Refining a minibinder against a PadR-domain transcription regulator

The target was a transcription regulator containing a PadR N-terminal domain, and the sequence used may be only one domain of the protein. The binding site was a largely helical surface with adjoining loops.

Target sequence: MTHKTFVLGKKLSPIELLILLQLKRKPMYGYEIIKELKKVFEGVWEPKTGTIYPALRRLETRGLIKTELIEDREHYYLTEKGEKVLLENLEFVERSLHFAEKYYQWVSWHLPPPVKEKMLRRVVEGEPPILFWPFSLMHLIRELEDKKAKLEMLKMIRNAIKKKLDYIDSKIAELEKEV

Starting binder, a 70-residue minibinder: KLTPEQIDFAGFLAFLFNAMAIKYYAEAIKLDDDDDDDDNEEESKENRELAMEYFRLAFSIIRILIDSLQ

Modelled complex:
């Protein structure tokens, strides 16, 4: 057995990632996993049963989930190994926030001017898309239980927004001299 | 038409999938810079394929979100 097998044991496809996220909440039957994914992604993306059950088998073979028969139906559980692999992948997502921001800046820089203007117009004139802000900040703040931590986070966000507003004001003043 | 809660969650998923795409792409580049082993070339290809799978999903969600905001 090679080091490659251990590395592959940490890789998660999109379907595998979503299955582990679902099972982190609670154990589920296979049909429940499919039903919850369809409900959550209604109108956005629809996973097929032909994709989900092979993914469950792969996750079980890798020891990331286990199966128990309850009343003659397969019930899936996240294992300790599965939880560790899931949390390690999510830890990378957190570290990737900074890189993702720079990546979006790079892509925006290289877009043709007509496309760039169209995208900016939708962001400015439409309802603020969550994608323009890294996350739903109010959702994350709502999940904090410590009122002192919540207040401190709100103050930090307020100060960050004020700095961005000051920057935008200075750029407006510069451009007004030129037009 | 998506609800505000669906928009919030879809936005989170698009970010999550894009972050995973960047993760696997960065690992593929690291493997390409290591010129010691042919096995690295195959693993780099696998990482690029996973990155593309995540990116396509993130892009599809972003497109639907943009269309839903009109």
């Amino acid at each position: 057995m090679t080091h490659k097998t251990f590395v592959l044991g940490k890789k998660l496809s999109p379907i595998e990632l979503l299955i582990l996220l679902q099972l982190k909440r609670k154990p589920m039957y296979g049909y429940e996993i499919i039903k919850e994914l369809k409900k959550v992604f209604e109108g956005v993306w629809e996973p097929k049963t032909g994709t989900i059950y092979p993914a469950l088998r792969r996750l079980e073979t890798r020891g990331l989930i286990k199966t128990e028969l309850i009343e003659d139906r397969e019930h899936y559980y996240l294992t300790e190994k599965g939880e560790k692999v899931l949390l390690e992948n999510l830890e990378f997502v957190e570290r990737s926030l900074h890189f993702a921001e720079k990546y979006y800046q790079w892509v925006s820089w290289h877009l043709p001017p007509p496309v760039k203007e169209k995208m900016l117009r939708r962001v400015v004139e439409g309802e603020p898309p969550i994608l323009f802000w890294p996350f739903s900040l109010m959702h994350l703040i709502r999940e904090l239980e410590d009122k002192k931590a919540k207040l401190e986070m709100l103050k930090m966000i307020r100060n960050a927004i004020k700095k961005k507003l000051d920057y935008i004001d200075s750029k407006i003043a510069e451009l007004e001299k030129e037009v | 038409k998506l609800t505000p809660e669906q928009i919030d969650f879809a936005g989170f998923l698009a970010f999550l999938f894009n972050a995973m795409a960047i993760k696997y792409y960065a690992e593929a580049i690291k493997l390409d810079d290591d010129d010691d082993d042919d096995d690295n070339e195959e693993e780099s290809k696998e990482n690029r394929e996973l990155a593309m799978e995540y990116f396509r999903l993130a892009f599809s969600i972003i497109r639907i979100l943009i269309d839903s905001l009109q």

On the target, the site took in Lys11 to Pro14, the stretch from Val40 to Trp45, and a helical face carrying Phe92, Leu97, Phe99 and Tyr104. The binder met it with two helices. At each step, a script made one or more mutations in the working design, meaning the best binder so far, and the variant was compared with it. All structures and binding outcomes here were computed, and none was tested by experiment.

Step 1. Mutating tyrosine 54 to isoleucine and isoleucine 66 to serine made the predicted interface weaker. In the binder's second helix, Tyr54 had hydrogen-bonded to the backbone of target Leu12 and Ser13 while resting against Ser13 and Pro14. Binder Ile66 had no consistent contact. The variant could not be placed reliably on the target, so its contacts were unknown. Isoleucine lacks both the ring and the hydroxyl of tyrosine, which made position 54 the likelier cause, although a polar serine at 66 might also have unsettled the fold. The starting binder remained the working design.

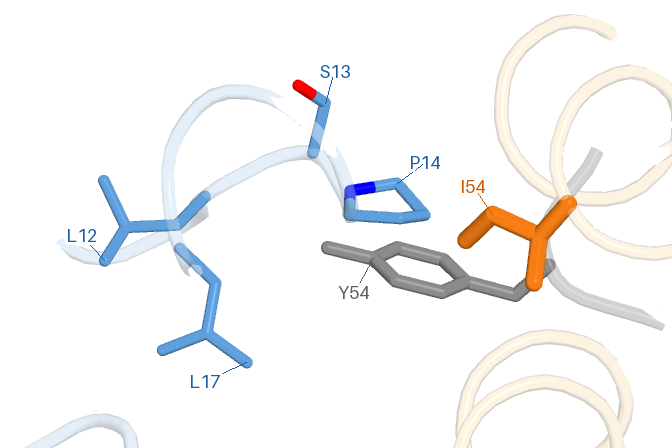
Tyrosine 54 to isoleucine beside target Leu12, Ser13, Pro14 and Leu17, with the old side chain in gray, the new one in orange and target residues in blue. Each close-up shows one of several predicted models, with close polar atoms joined by dashes; the text follows the consensus of the predictions, so the two can differ.

Step 2. The model indicated that glutamate 46 to lysine, together with glutamate 53 to phenylalanine, weakened the interface. Binder Glu46 had formed a salt bridge with target Lys11, and Glu53, further along the second helix, had lain against target Pro14. Again no dependable pose emerged. A lysine at 46 would set one positive charge against another, and a phenylalanine at 53 might crowd the proline, but the two effects could not be separated. Both mutations were dropped.

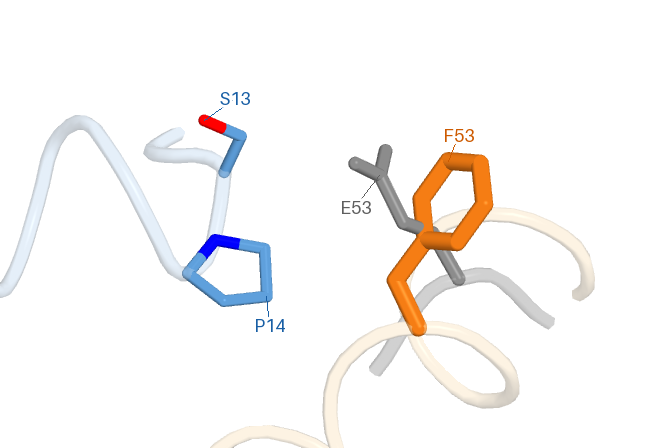
Glutamate 53 to phenylalanine near target Ser13 and Pro14.

Step 3. With asparagine 18 to leucine and tyrosine 54 to isoleucine, the binder was predicted to hold the target more loosely. Asn18, in its first helix, had hydrogen-bonded to target Tyr104. Neither replacement side chain can form a hydrogen bond, so the variant probably lost a polar anchor on each helix, and its placement was uncertain. Isoleucine at 54 had now appeared in two setbacks, though never alone. The working design stayed as it was.

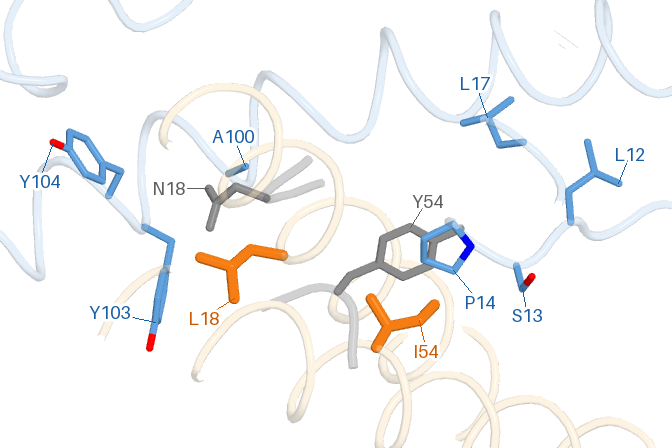
Tyrosine 54 to isoleucine and asparagine 18 to leucine, with target Leu12, Ser13, Pro14, Tyr103 and Tyr104.

Step 4. Phenylalanine 12 to serine seemed to help binding in the prediction. Phe12, on the first helix, had made no lasting contact with the target. The serine lay against target Phe135 and hydrogen-bonded to the backbone of Ser136, while binder Leu16 lost touch with target Val93. As this mutation came alone, the gain belonged to it. A small polar side chain may have let this part of the target approach more closely than the bulky ring had. The variant became the working design.

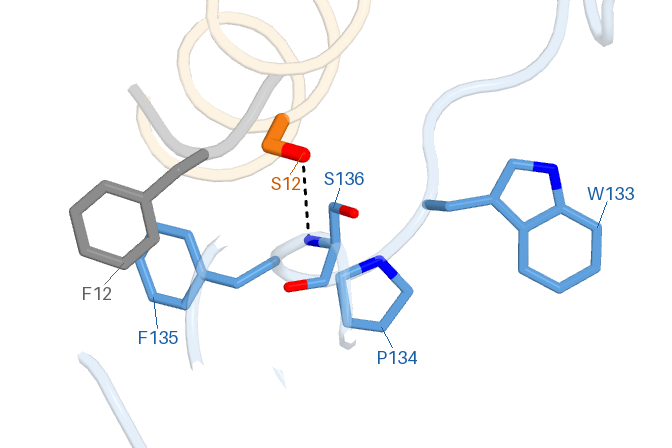
Phenylalanine 12 to serine beside target Trp133, Pro134, Phe135 and Ser136.

Step 5. Under glycine 11 to lysine and leucine 16 to threonine, the modelled interface grew stronger. Binder Gly11 had had no regular partner, whereas the lysine lay against target Trp133. The smaller Thr16 kept the leucine's contact with target Leu97 but not the one with Phe135, and binder Phe15 picked up target Leu131. Lysine's long carbon chain can pack well on an aromatic ring, and replacing glycine usually steadies a helix. Either effect could have contributed, as could the threonine. Both mutations were carried forward.

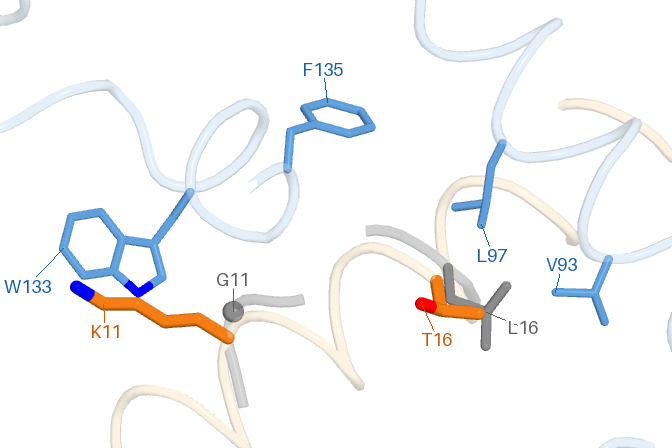
Leucine 16 to threonine and glycine 11 to lysine, with target Val93, Leu97, Trp133 and Phe135.

Step 6. According to the model, isoleucine 22 to leucine and isoleucine 64 to valine strengthened the interface. Binder Leu22 sat against target Phe99 and Tyr104, and Val64, late in the second helix, against target Val44, just as the isoleucines had. Elsewhere, binder Asp8 gained a hydrogen bond to target Ser136. With the same partners at both mutated positions, the contacts did not readily explain the gain, though a subtly better hydrophobic fit was possible. Both mutations entered the working design.

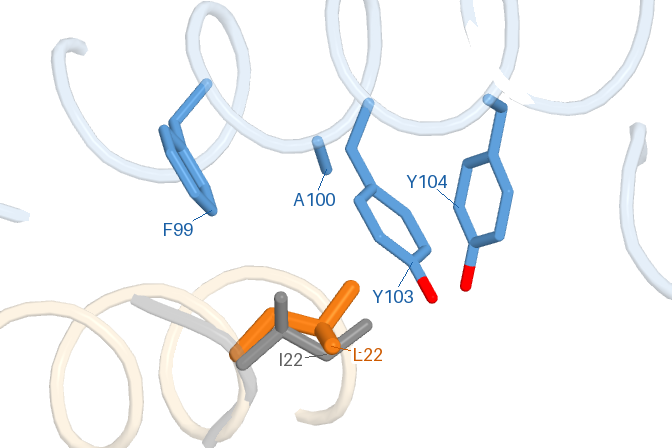
Isoleucine 22 to leucine among target Phe99, Ala100, Tyr103 and Tyr104.

Step 7. Once methionine 20 to tyrosine and lysine 23 to tryptophan were introduced, the binder was expected to bind far more loosely. Binder Met20 had nestled among target Leu17, Phe92, Val93 and Ser96. The tyrosine hydrogen-bonded to the backbone of target Asn89 but no longer reached Leu17. Binder Trp23 kept the lysine's contacts with target Phe92 and Phe99, and traded Ser96 for Arg95. Binder Leu22 gained target Ala100, but Asp8 lost its bond to target Ser136 and Thr16 left target Leu97. Two rigid rings in place of flexible chains may have shifted the first helix out of its seat. The pair was discarded.

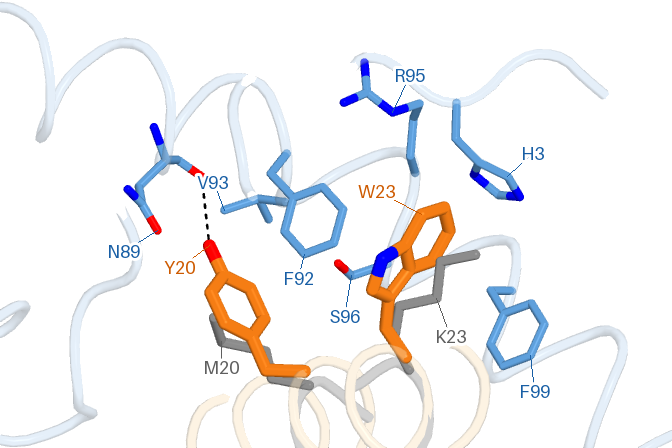
Methionine 20 to tyrosine and lysine 23 to tryptophan, with target Asn89, Phe92, Val93, Arg95, Ser96 and Phe99.

Step 8. Phenylalanine 15 to tyrosine, paired with glutamate 27 to aspartate, appeared to help predicted binding. Like the phenylalanine, binder Tyr15 rested on target Leu97 and Tyr104, but it exchanged Ala100 and Pro134 for Phe132 and Trp133. Binder Asp27 only grazed target Phe92, where the glutamate had had no settled contact. The hydrogen bond from binder Asp8 to target Ser136 disappeared, so it was evidently not needed for a gain. A better-seated ring at 15 was a plausible but unproven explanation. Both mutations were kept.

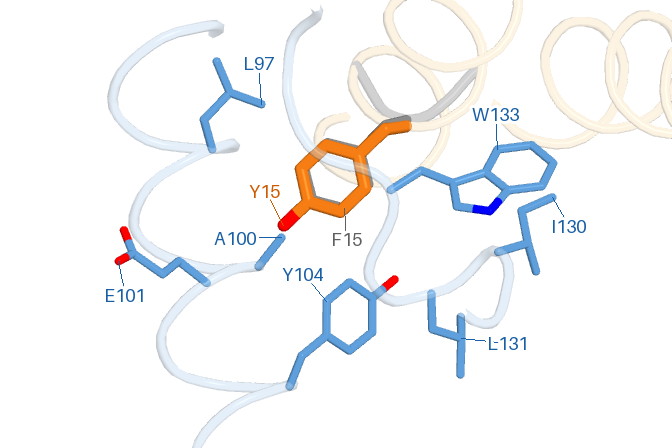
Phenylalanine 15 to tyrosine near target Leu97, Ala100, Tyr104 and Trp133.

Step 9. Under asparagine 47 to aspartate, arginine 56 to aspartate and arginine 63 to glutamine, the computed interface became stronger. Binder Asn47 had hydrogen-bonded to target Lys11, and the aspartate, similar in size but negatively charged, made this a salt bridge. Binder positions 56 and 63 had no stable target contact before or after, and binder Phe9 lost its contact with target His139. The salt bridge was the most direct explanation, although all three mutations made the binder more negative, which might suit the lysines near the site. All three joined the working design.

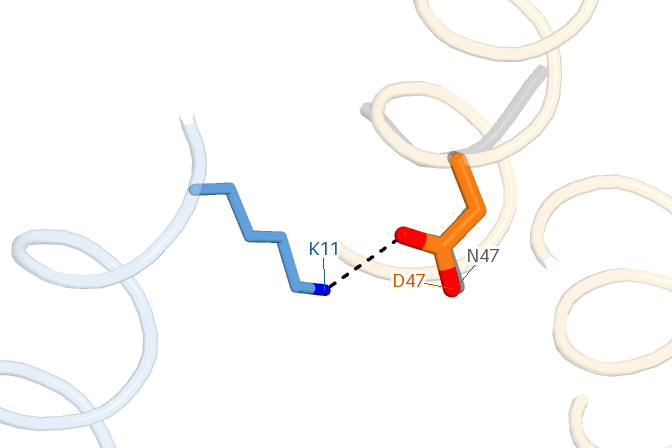
Asparagine 47 to aspartate beside target Lys11.

Step 10. In the model, proline 4 to glutamine, tyrosine 25 to leucine and aspartate 38 to glutamate left the interface about as strong as before. None of these binder positions engaged the target consistently with either side chain, which probably explained why they mattered so little. The working design was unchanged.

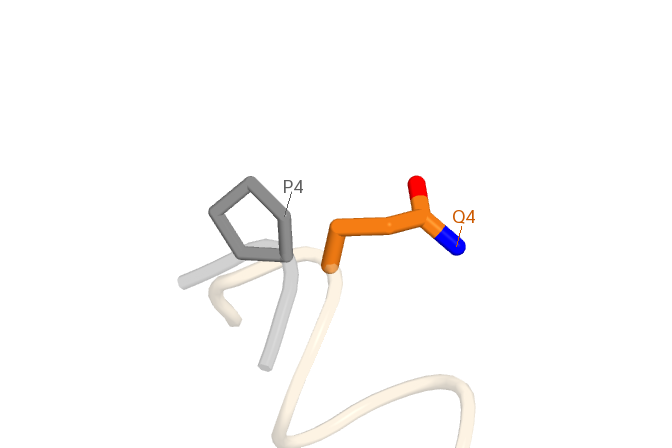
Proline 4 to glutamine, with no target residue close enough to be drawn.

Step 11. With glutamate 53 to glutamine, the binder was predicted to bind much as before. Both side chains lay against target Pro14. Removing the charge while keeping the shape had little effect, suggesting that this position supplied packing more than electrostatic attraction. It also fitted the idea that phenylalanine had been too bulky there in step 2, without proving it. The glutamate was retained.

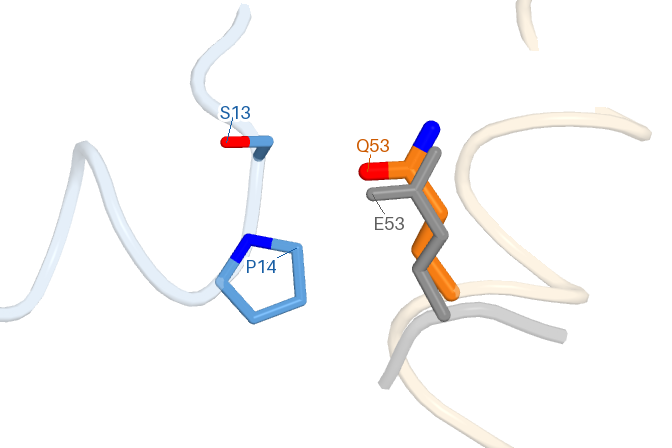
Glutamate 53 to glutamine near target Ser13 and Pro14.

Step 12. Tyrosine 15 to tryptophan, tyrosine 24 to isoleucine and alanine 26 to phenylalanine together seemed to hurt binding in the model. Binder Trp15 stayed on target Tyr104 and reached Ala100, Leu131 and Pro134, but left Leu97. Binder Ile24 kept the tyrosine's partners, target Lys11 and Phe92, while Phe26 added target Tyr103 to the alanine's contact with Phe99. Binder Glu46 gained a salt bridge to target Lys10, but Glu43 lost its bridge to target Lys11, and Met20 came away from target Leu17 and Ser96. As in step 7, added bulk on the first helix may have bought new contacts at the cost of established ones. None of the three was adopted.

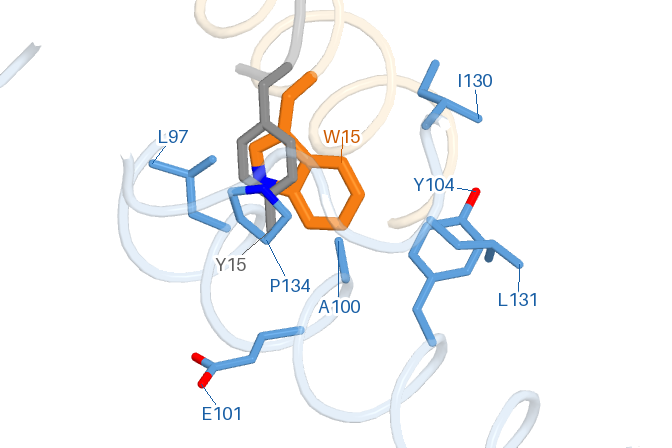
Tyrosine 15 to tryptophan among target Leu97, Ala100, Tyr104, Leu131 and Pro134.

Step 13. Under isoleucine 7 to lysine and tyrosine 25 to leucine, the predicted interface was neither clearly stronger nor weaker. Both positions lay on the binder's first helix, and neither held a regular contact with the target before or after. Even a switch from hydrophobic to charged at 7 seemed to be tolerated away from the interface. The working design stood.

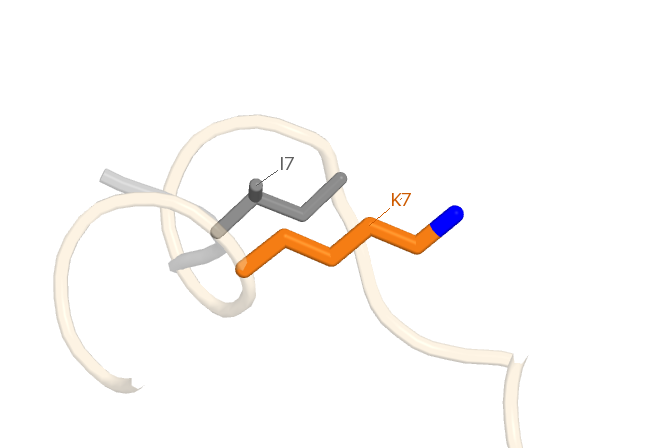
Isoleucine 7 to lysine, with no target residue near enough to be shown.

Step 14. The model indicated that alanine 26 to lysine and glutamate 46 to glutamine greatly weakened the interface. Binder Ala26 had sat against target Phe99, while Glu46 by this stage only brushed target Leu8 and Lys11. No trustworthy pose was found for the variant. A long, charged lysine might have fitted poorly where a methyl group had met an aromatic ring, and glutamine removed a negative charge near the target's lysines. Both ideas agreed with earlier setbacks involving these positions, but neither mutation was tested alone. Both were rejected.

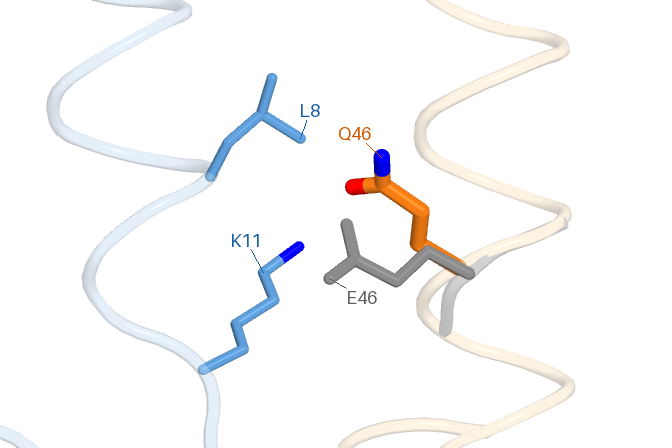
Glutamate 46 to glutamine near target Leu8 and Lys11, with the variant laid onto the earlier design's pose.

Step 15. With proline 4 to glutamine on its own, the binder was expected to bind about as before. Neither side chain, near the start of the first helix, had a steady partner on the target. Binder Tyr15 picked up a contact with target Trp133, without a clear benefit. The result agreed with step 10, and the proline stayed.

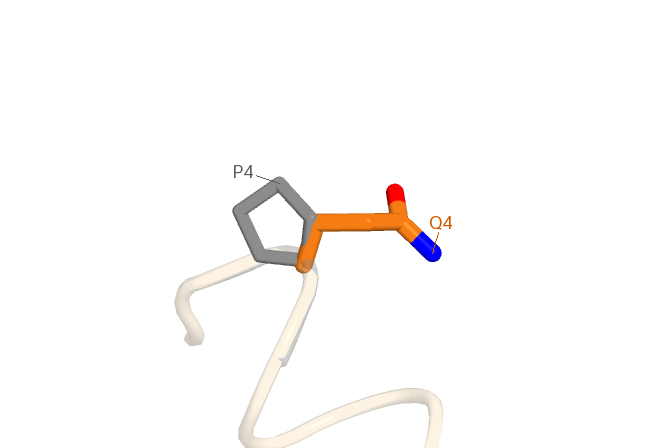
Proline 4 to glutamine, with the old binder laid onto the new pose and no target residue close enough to be drawn.

The best design overall was the one reached in step 9, carrying the mutations from steps 4, 5, 6, 8 and 9. Its interface was modelled with confidence, and it was predicted to bind far better than the starting binder.

Final binder: KLTPEQIDFAKSLAYTFNAMALKYYADAIKLDDDDDDDDNEEESKEDRELAMEYFDLAFSIIQVLIDSLQ

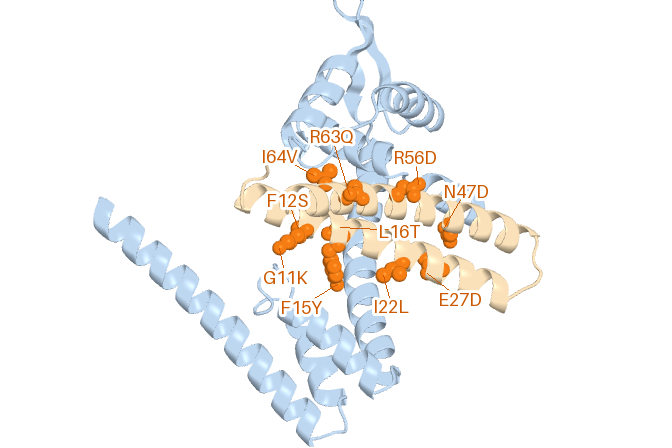
The whole final complex, with the target in pale blue, the binder in pale orange and the side chains that differ from the start as orange spheres.

Along the binder's first helix, the predictions favored a close, mostly nonpolar fit to the target face from Phe92 to Tyr104. Tyr15 and Thr16 covered target Leu97, flexible Met20 and Lys23 lay on target Phe92 and Ser96, Leu22 and small Ala26 met target Phe99, and Asn18 hydrogen-bonded to target Tyr104. Serine was preferred to phenylalanine at binder position 12, although the contacts first made by Ser12 and Lys11 did not persist in the final model.

Along the second helix, the predictions favored acidic side chains around target Lys11, with salt bridges from binder Glu43 and Asp47, and a tyrosine at 54 to hydrogen-bond to the backbone of target Leu12 and Ser13. Hydrophobic residues completed the interface: binder Phe9 and Leu13 on target Phe41, Leu57 on target Trp45, and Ile61 and Val64 on target Val44. Binder positions 4, 7, 25 and 38 tolerated the changes tried, and 53 accepted glutamine.

The computed results argued against tryptophan at binder position 15, large rings at 20 and 23, bigger side chains at 26, loss of the negative charge at 46, and nonpolar replacements at 18 and 54. Each of these came with other mutations, so each warning rests on a combination that fared worse in the model.